Researcher: The target is a putative restriction endonuclease domain-containing protein from Myxococcota, possibly just one domain of it: MFLQEPELHLDSDVLVPDLAGWRRERMPEVPDVVGIELVPDWLCEVLSPSTEKLDRARKMAVYAREGVRHLWLVDPRPQTLEVYRLEDGRWLLLGTHAGNNQVHAEPFEALPMDLSSLWAR

The starting nanobody, numbered sequentially, is: EVQLQASGGGLVQAGGSLRLSCAASRSLNSFLAMGWYRQAPGKQRELVASIMFLGATYYPDSVKGRFAISRDNAENTVYLQMNSLKPEDTAVYYCNTEDDNFESFWGQGTQVTVSS

Structure prediction before any mutation:
């Protein structure tokens, strides 16, 4: 299940990532609720010019606390994708992809992606 | 179980256009990616367009600039707009999806024939 801008209620924190994904067996249908308490398996955040470094660090810490397995950070200004995997409660940066190259990014390595599509659309 | 229904194939002259449709039996929110593949006789099946849940698209160089993939969430349908068609585009076209559990589902093929 993939949802755009879901309102997540994770313990006492409320966060709205740009995109979130859950494995089908964990979320077989769109929940009939405003706040989703089920932790996503994957998140994508699109950085903005107004994004503060402290706010980014706080969100990443909450996602790690809650056990999100994969995090993508898209920065349209330098046109980069950072791919993180959670390892022992810490974010492991697996790679930074830039430009208009075709990439295969965890956890979706089997799917080719043209990075130019992320910032053109 | 996901069912995909592909349609819109046919015979067209070189330089012409066709629009293929792929209707899904589930909400498109269940799919990681949706795409179109083609297979000509005696050739391997090849990807010609894909679209991810973020809207990121991919096209191989052979069709880039001529083909456009799009999705309509309200109709649970993915489209392939094919322009400036060439005889080399003659193939059976298949829609495919990969779901949120990394399982692939394939539609029945639709024949596209481009005459010179």
């Amino acid at each position: 299940m993939f949802l755009q801008e879901p309102e997540l209620h994770l313990d006492s924190d409320v966060l709205v990532p740009d995109l979130a994904g859950w494995r089908r067996e964990r979320m077989p249908e769109v929940p009939d609720v405003v706040g989703i308490e089920l932790v996503p398996d994957w998140l994508c955040e699109v950085l903005s010019p107004s994004t503060e470094k402290l706010d980014r660090a706080r969100k990443m810490a909450v996602y790690a606390r809650e056990g999100v397995r994969h995090l993508w950070l898209v920065d349209p200004r330098p046109q980069t994708l950072e791919v993180y995997r959670l390892e022992d409660g810490r974010w492991l940066l697996l790679g930074t992809h830039a430009g208009n190259n075709q990439v295969h990014a965890e956890p979706f390595e089997a799917l080719p992606m043209d990075l130019s599509s992320l910032w053109a659309r | 179980e996901v069912q995909l229904q592909a349609s819109g194939g046919g015979l067209v002259q070189a330089g012409g256009s066709l629009r293929l449709s792929c209707a899904a039996s589930r909400s498109l929110n269940s799919f990681l990616a949706m795409g179109w593949y083609r297979q000509a006789p005696g050739k391997q099946r090849e990807l010609v367009a894909s679209i991810m849940f973020l809207g990121a698209t991919y096209y191989p160089d052979s069709v880039k600039g001529r083909f456009a993939i799009s999705r309509d969430n309200a109709e649970n349908t993915v489209y392939l707009q094919m322009n400036s068609l060439k005889p080399e585009d003659t193939a059976v076209y298949y829609c495919n999806t990969e779901d949120d559990n990394f399982e692939s589902f394939w539609g029945q093929g639709t024949q596209v024939t481009v005459s010179s």

Modeller: All structures and binding changes here are computed predictions, not laboratory measurements.

Researcher: The first step is S104A, in the binder's CDR3. What does Ser104 touch, and what happens?

Modeller: Its contacts are unknown, because the starting nanobody has no reliable placement on the target. With alanine, the modelled interaction gets stronger, and this becomes the running best. Ala104 rests against target Ala110, a small nonpolar neighbour that probably suits a methyl better than a hydroxyl.

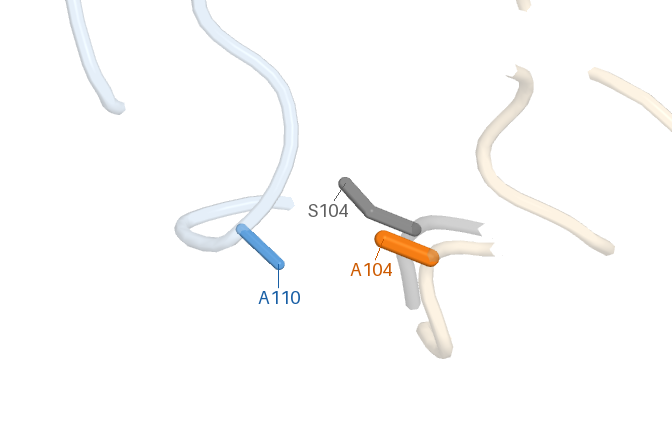
S104A beside target Ala110, with the old binder laid onto the new pose, the old side chain gray, the new one orange and target residues blue. Throughout, dashed lines are the polar contacts of just the one model drawn; some don't hold up in repeat predictions, and the text doesn't count them.

Researcher: What about L32I in CDR1 together with N101D in CDR3?

Modeller: Leu32 lies against target Phe2, Trp42, Trp72 and Phe108, while Asn101 hydrogen-bonds to target Glu25 and the Arg24 backbone. Predicted binding is about the same, so neither is kept. The binder shifts, Ile32 loses Trp72, and Asp101 only grazes Arg23. Gains and losses elsewhere may cancel out.

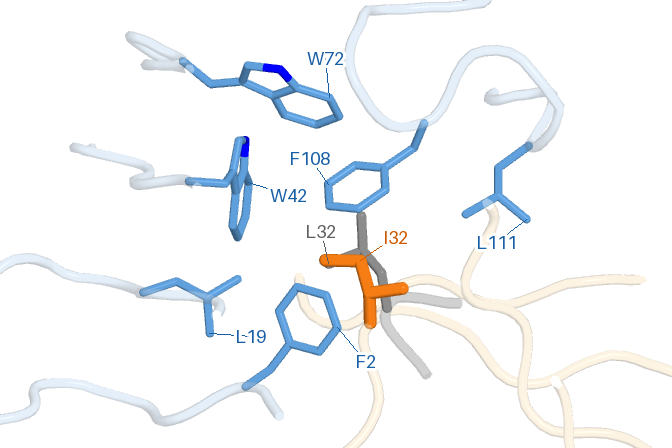
L32I with target Phe2, Leu19, Trp42, Trp72, Phe108 and Leu111.

Researcher: And L54R, in CDR2?

Modeller: Leu54 sits against target Gln4. The arginine variant is expected to be a much weaker binder. It has no reliable placement, so the reason is uncertain, but a long, positive side chain may fit poorly near target Arg121.

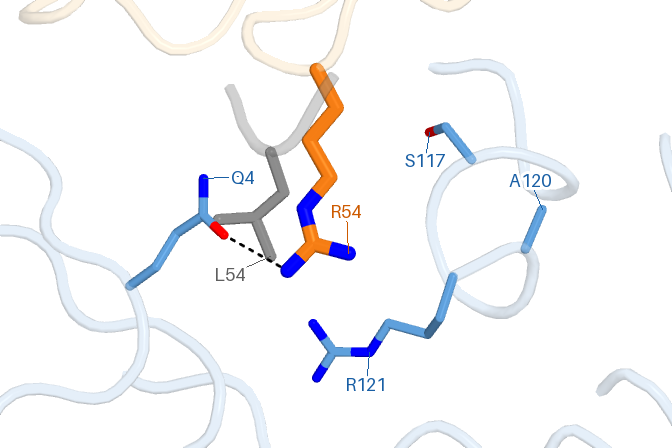
L54R with target Gln4, Ser117, Ala120 and Arg121.

Researcher: How does F102I fare in CDR3?

Modeller: Phe102 contacts target Arg23, Pro107 and Phe108. The modelled interaction holds roughly level, and the running best stays. Ile102 finds no lasting partner, but the binder moves and its Leu32 and Ala33 meet target Leu111, which may compensate.

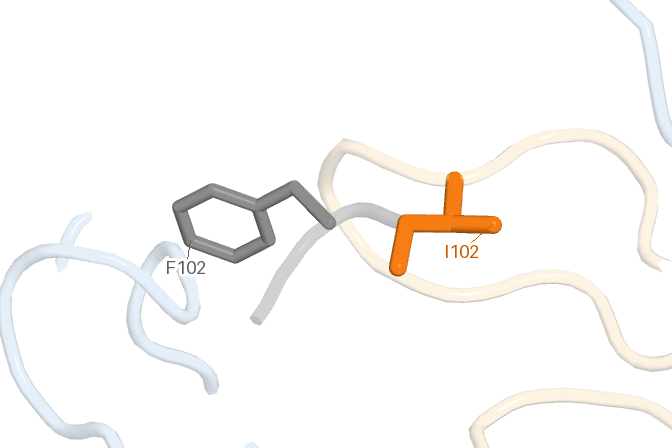
F102I, with the old binder laid onto the new pose and no target residue close enough to draw.

Researcher: Suppose L54G is paired with N101D.

Modeller: Leu54 starts against target Gln4, and Asn101 bonded to Glu25 and the Arg24 backbone. The pair is expected to give a stronger binder, and both are carried forward. Gly54 just brushes Gln4 and Leu19. Asp101 keeps the backbone bond and forms a salt bridge with target Arg23, while binder Glu98 gains a hydrogen bond to the target's Glu109 backbone. The charge pairing plausibly helps, but neither replacement can be credited alone.

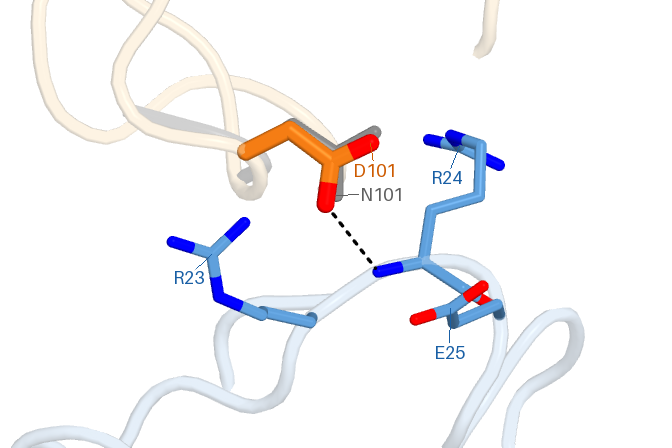
N101D with target Arg23, Arg24 and Glu25.

Researcher: What comes of G55Y in CDR2 with D101L?

Modeller: Gly55 has no consistent contact, and Asp101 holds target Arg23 and the Arg24 backbone. The modelled interaction gets weaker, so both are dropped. In a shifted pose, Tyr55 reaches target Leu118 and Arg121, and Leu101 leans on Arg23, Asp41 and Phe108. The polar bonds at 101 vanish, as does binder Asn29's backbone bond to target Phe2. Either replacement could be responsible.

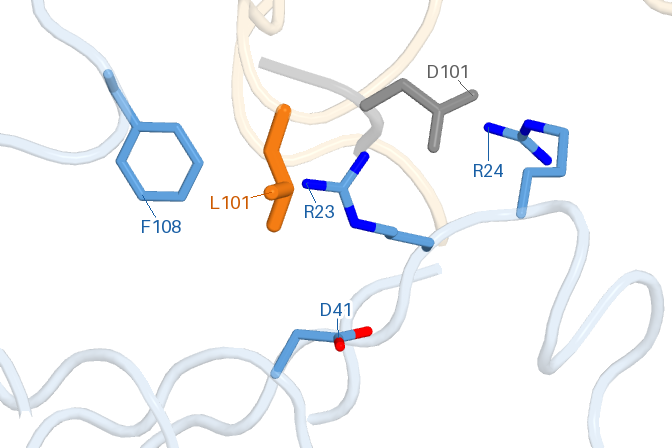
D101L with target Arg23, Arg24, Asp41 and Phe108.

Researcher: What does G54K do?

Modeller: Gly54 hardly reaches target Gln4 and Leu19. With lysine, the modelled interaction gets far weaker, and no dependable pose emerges. This echoes arginine. Since leucine and glycine are both accommodated, positive charge or extra length is the likelier problem.

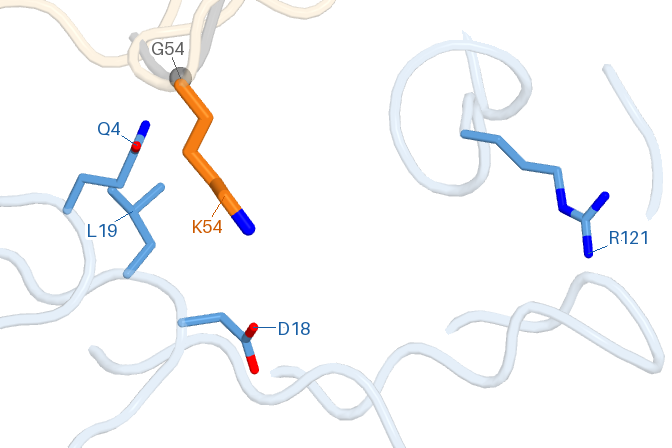
G54K with target Gln4, Asp18, Leu19 and Arg121.

Researcher: And Y58E, also in CDR2?

Modeller: Tyr58 rests on target Asp114. A weaker binder is expected. Glu58 still touches Asp114, but this puts two negative charges together, and they probably repel. Binder Glu98 also loses its bond to the Glu109 backbone.

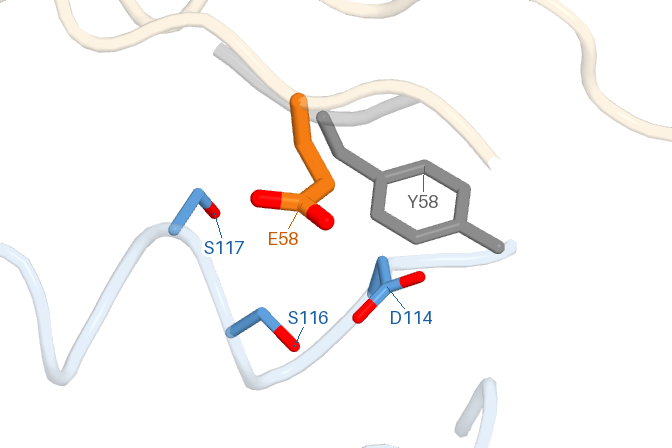
Y58E with target Asp114, Ser116 and Ser117.

Researcher: What happens with D101V?

Modeller: Asp101 makes the salt bridge to target Arg23 and the bond to the Arg24 backbone. The modelled interaction becomes much weaker, leaving no trustworthy pose. Valine's side chain can make neither bond. Together with the leucine variant, this suggests that the site favors a polar group such as aspartate or asparagine.

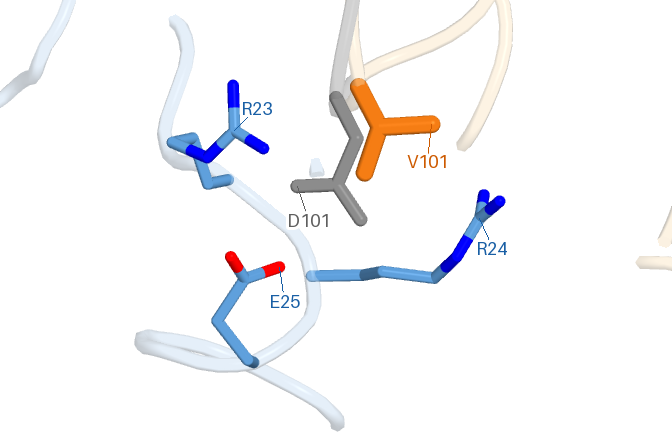
D101V with target Arg23, Arg24 and Glu25.

Researcher: How about F53Y, in CDR2?

Modeller: Phe53 lies along the target strand of Phe2, Leu3 and Gln4. Tyrosine is expected to make a weaker binder. It keeps those contacts and adds a hydrogen bond to the Phe2 backbone, but the binder loses Asp101's salt bridge and Glu98's bond to Glu109. Accommodating the hydroxyl may strain the fit elsewhere.

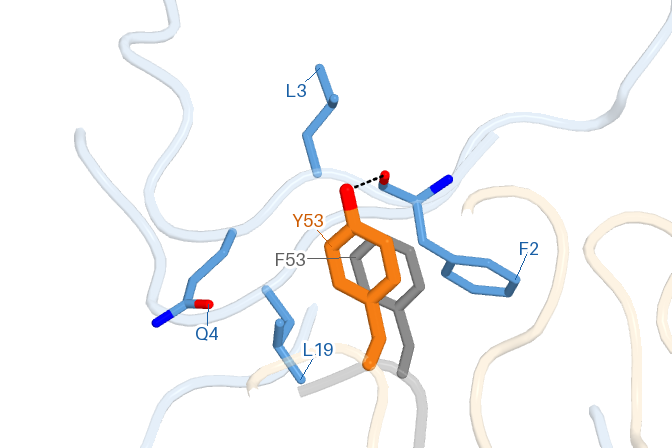
F53Y with target Phe2, Leu3, Gln4 and Leu19.

Researcher: What does N96Y change in CDR3?

Modeller: Asn96 touches target Leu111. The modelled interaction is essentially unchanged, and asparagine stays. Tyr96 meets the same leucine, so the ring appears to add little.

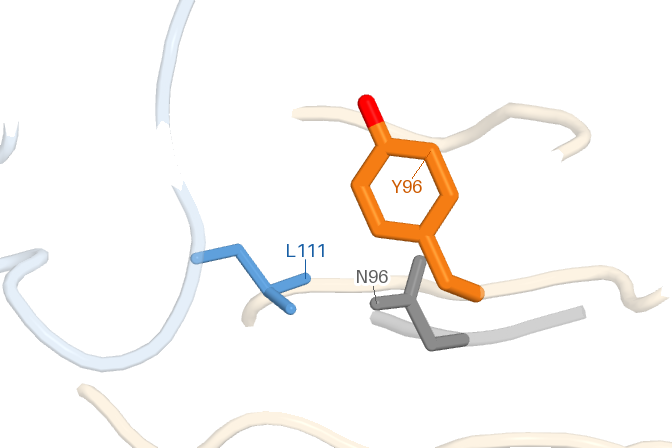
N96Y with target Leu111.

Researcher: And N29D, in CDR1?

Modeller: Asn29 contacts target Met1 and bonds backbone to backbone with Phe2. The modelled interaction gets weaker. Asp29 keeps both contacts, so they don't explain the result, although binder Glu98 loses its bonds to the Glu109 and Ala110 backbone.

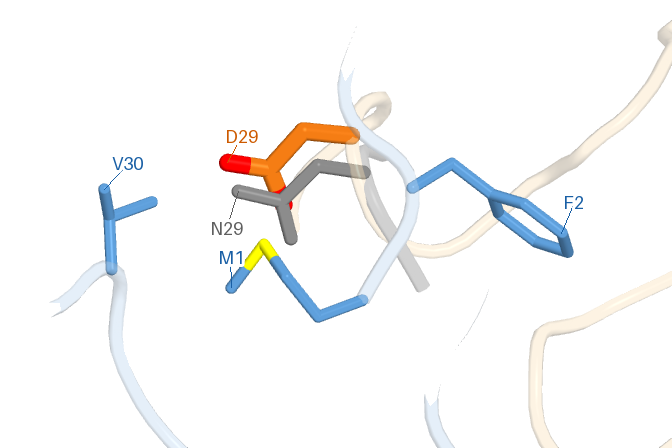
N29D with target Met1, Phe2 and Val30.

Researcher: What about its neighbour, with S30R?

Modeller: Ser30 hydrogen-bonds to target Arg24. This variant is also expected to be a weaker binder. Arg30 bonds to the target's Pro28 backbone but lies against Arg24, trading a hydrogen bond for a possibly unfavorable meeting of positive groups. Binder Glu98 again lets go of Glu109 and Ala110.

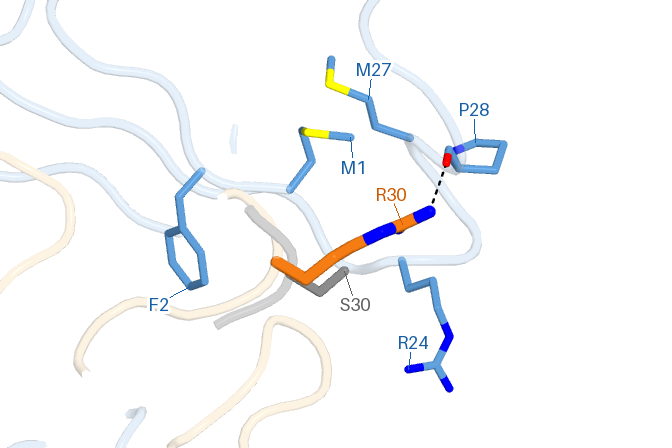
S30R with target Met1, Phe2, Arg24, Met27 and Pro28.

Researcher: How does F102Y turn out?

Modeller: In the running best, Phe102 touches target Arg23, His70, Pro107 and Phe108. The modelled interaction gets much stronger, and tyrosine is carried forward. Tyr102 keeps all those partners except His70 and shows no new hydrogen bond, so the contacts don't account for the gain. Its hydroxyl may simply suit the polar surroundings of Arg23.

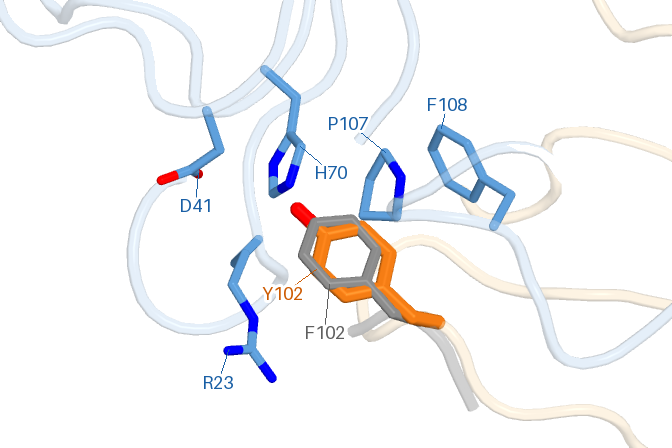
F102Y with target Arg23, Asp41, His70, Pro107 and Phe108.

Researcher: What follows from F53V?

Modeller: Phe53 spans target Phe2, Leu3 and Gln4. Predicted binding barely moves, so phenylalanine is retained. Val53 touches Phe2 and Leu19, suggesting that a smaller nonpolar group can do the job.

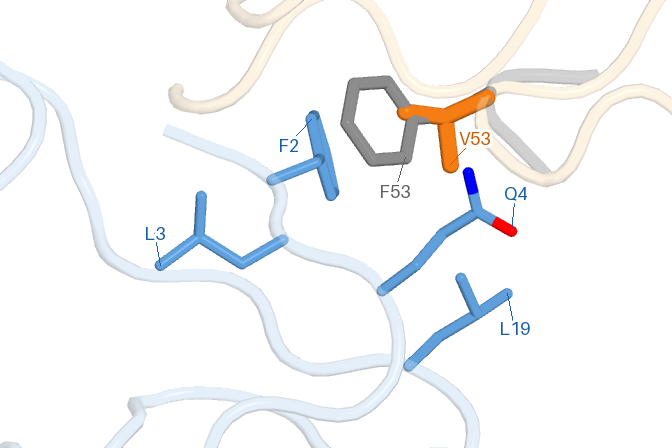
F53V with target Phe2, Leu3, Gln4 and Leu19.

Researcher: And F53W?

Modeller: From the same phenylalanine contacts, the modelled interaction gets weaker. Trp53 keeps them and adds Leu19, and binder Asp99 and Asp101 gain salt bridges to target Arg24, so lost contacts are not the explanation. Like tyrosine, tryptophan may be too bulky or too polar here.

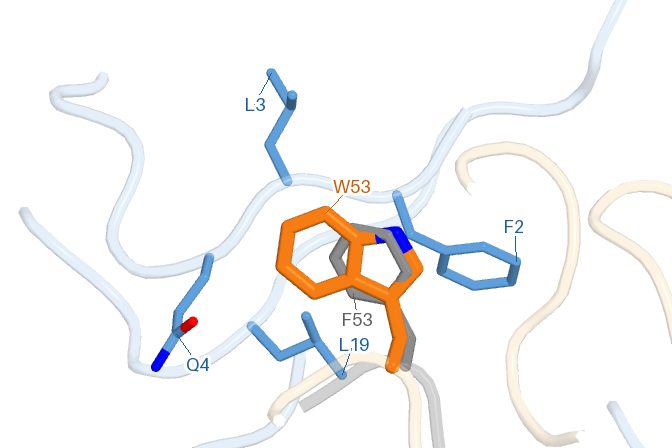
F53W with target Phe2, Leu3, Gln4 and Leu19.

Researcher: Which design is best overall?

Modeller: The one carrying S104A, L54G, N101D and F102Y. It has a confidently predicted interface and is expected to be a much stronger binder than the start: EVQLQASGGGLVQAGGSLRLSCAASRSLNSFLAMGWYRQAPGKQRELVASIMFGGATYYPDSVKGRFAISRDNAENTVYLQMNSLKPEDTAVYYCNTEDDDYEAFWGQGTQVTVSS

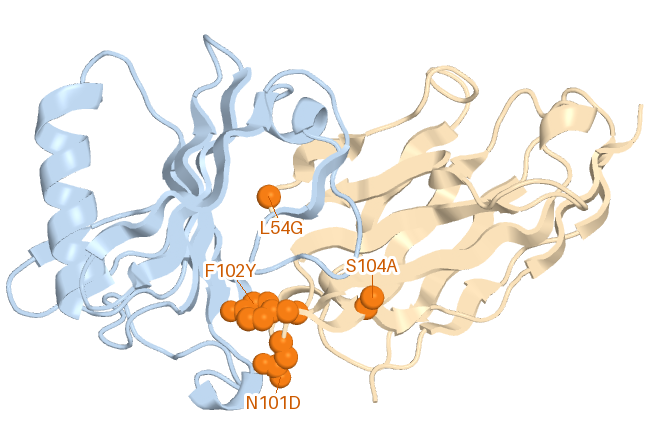
The whole final complex, target pale blue and binder pale orange, with side chains that differ from the start as orange spheres.

Researcher: So what does this target want from a binder?

Modeller: The predictions favor a CDR3 that covers the target's loop from Pro107 to Leu111 and reaches Arg23. That means tyrosine at binder position 102, a small nonpolar alanine at 104, and a polar residue at 101, where aspartate pairs with Arg23. Binder Glu98 bonds to the backbone of that loop. It is never replaced, but several weaker variants lose its bonds.

Around target Phe2, the favored design has Asn29 and Asp100 bonding to the target backbone, with nonpolar side chains at 32 and 53. Phenylalanine and valine do about equally well at 53. Gly54 leaves room beside target Gln4, and Tyr58 hydrogen-bonds to target Asp114.

The predictions argue against arginine or lysine at binder position 54, nonpolar residues at 101, tyrosine or tryptophan at 53, and aspartate at 29. They also disfavor like charges: glutamate at 58 facing target Asp114, and arginine at 30 facing target Arg24.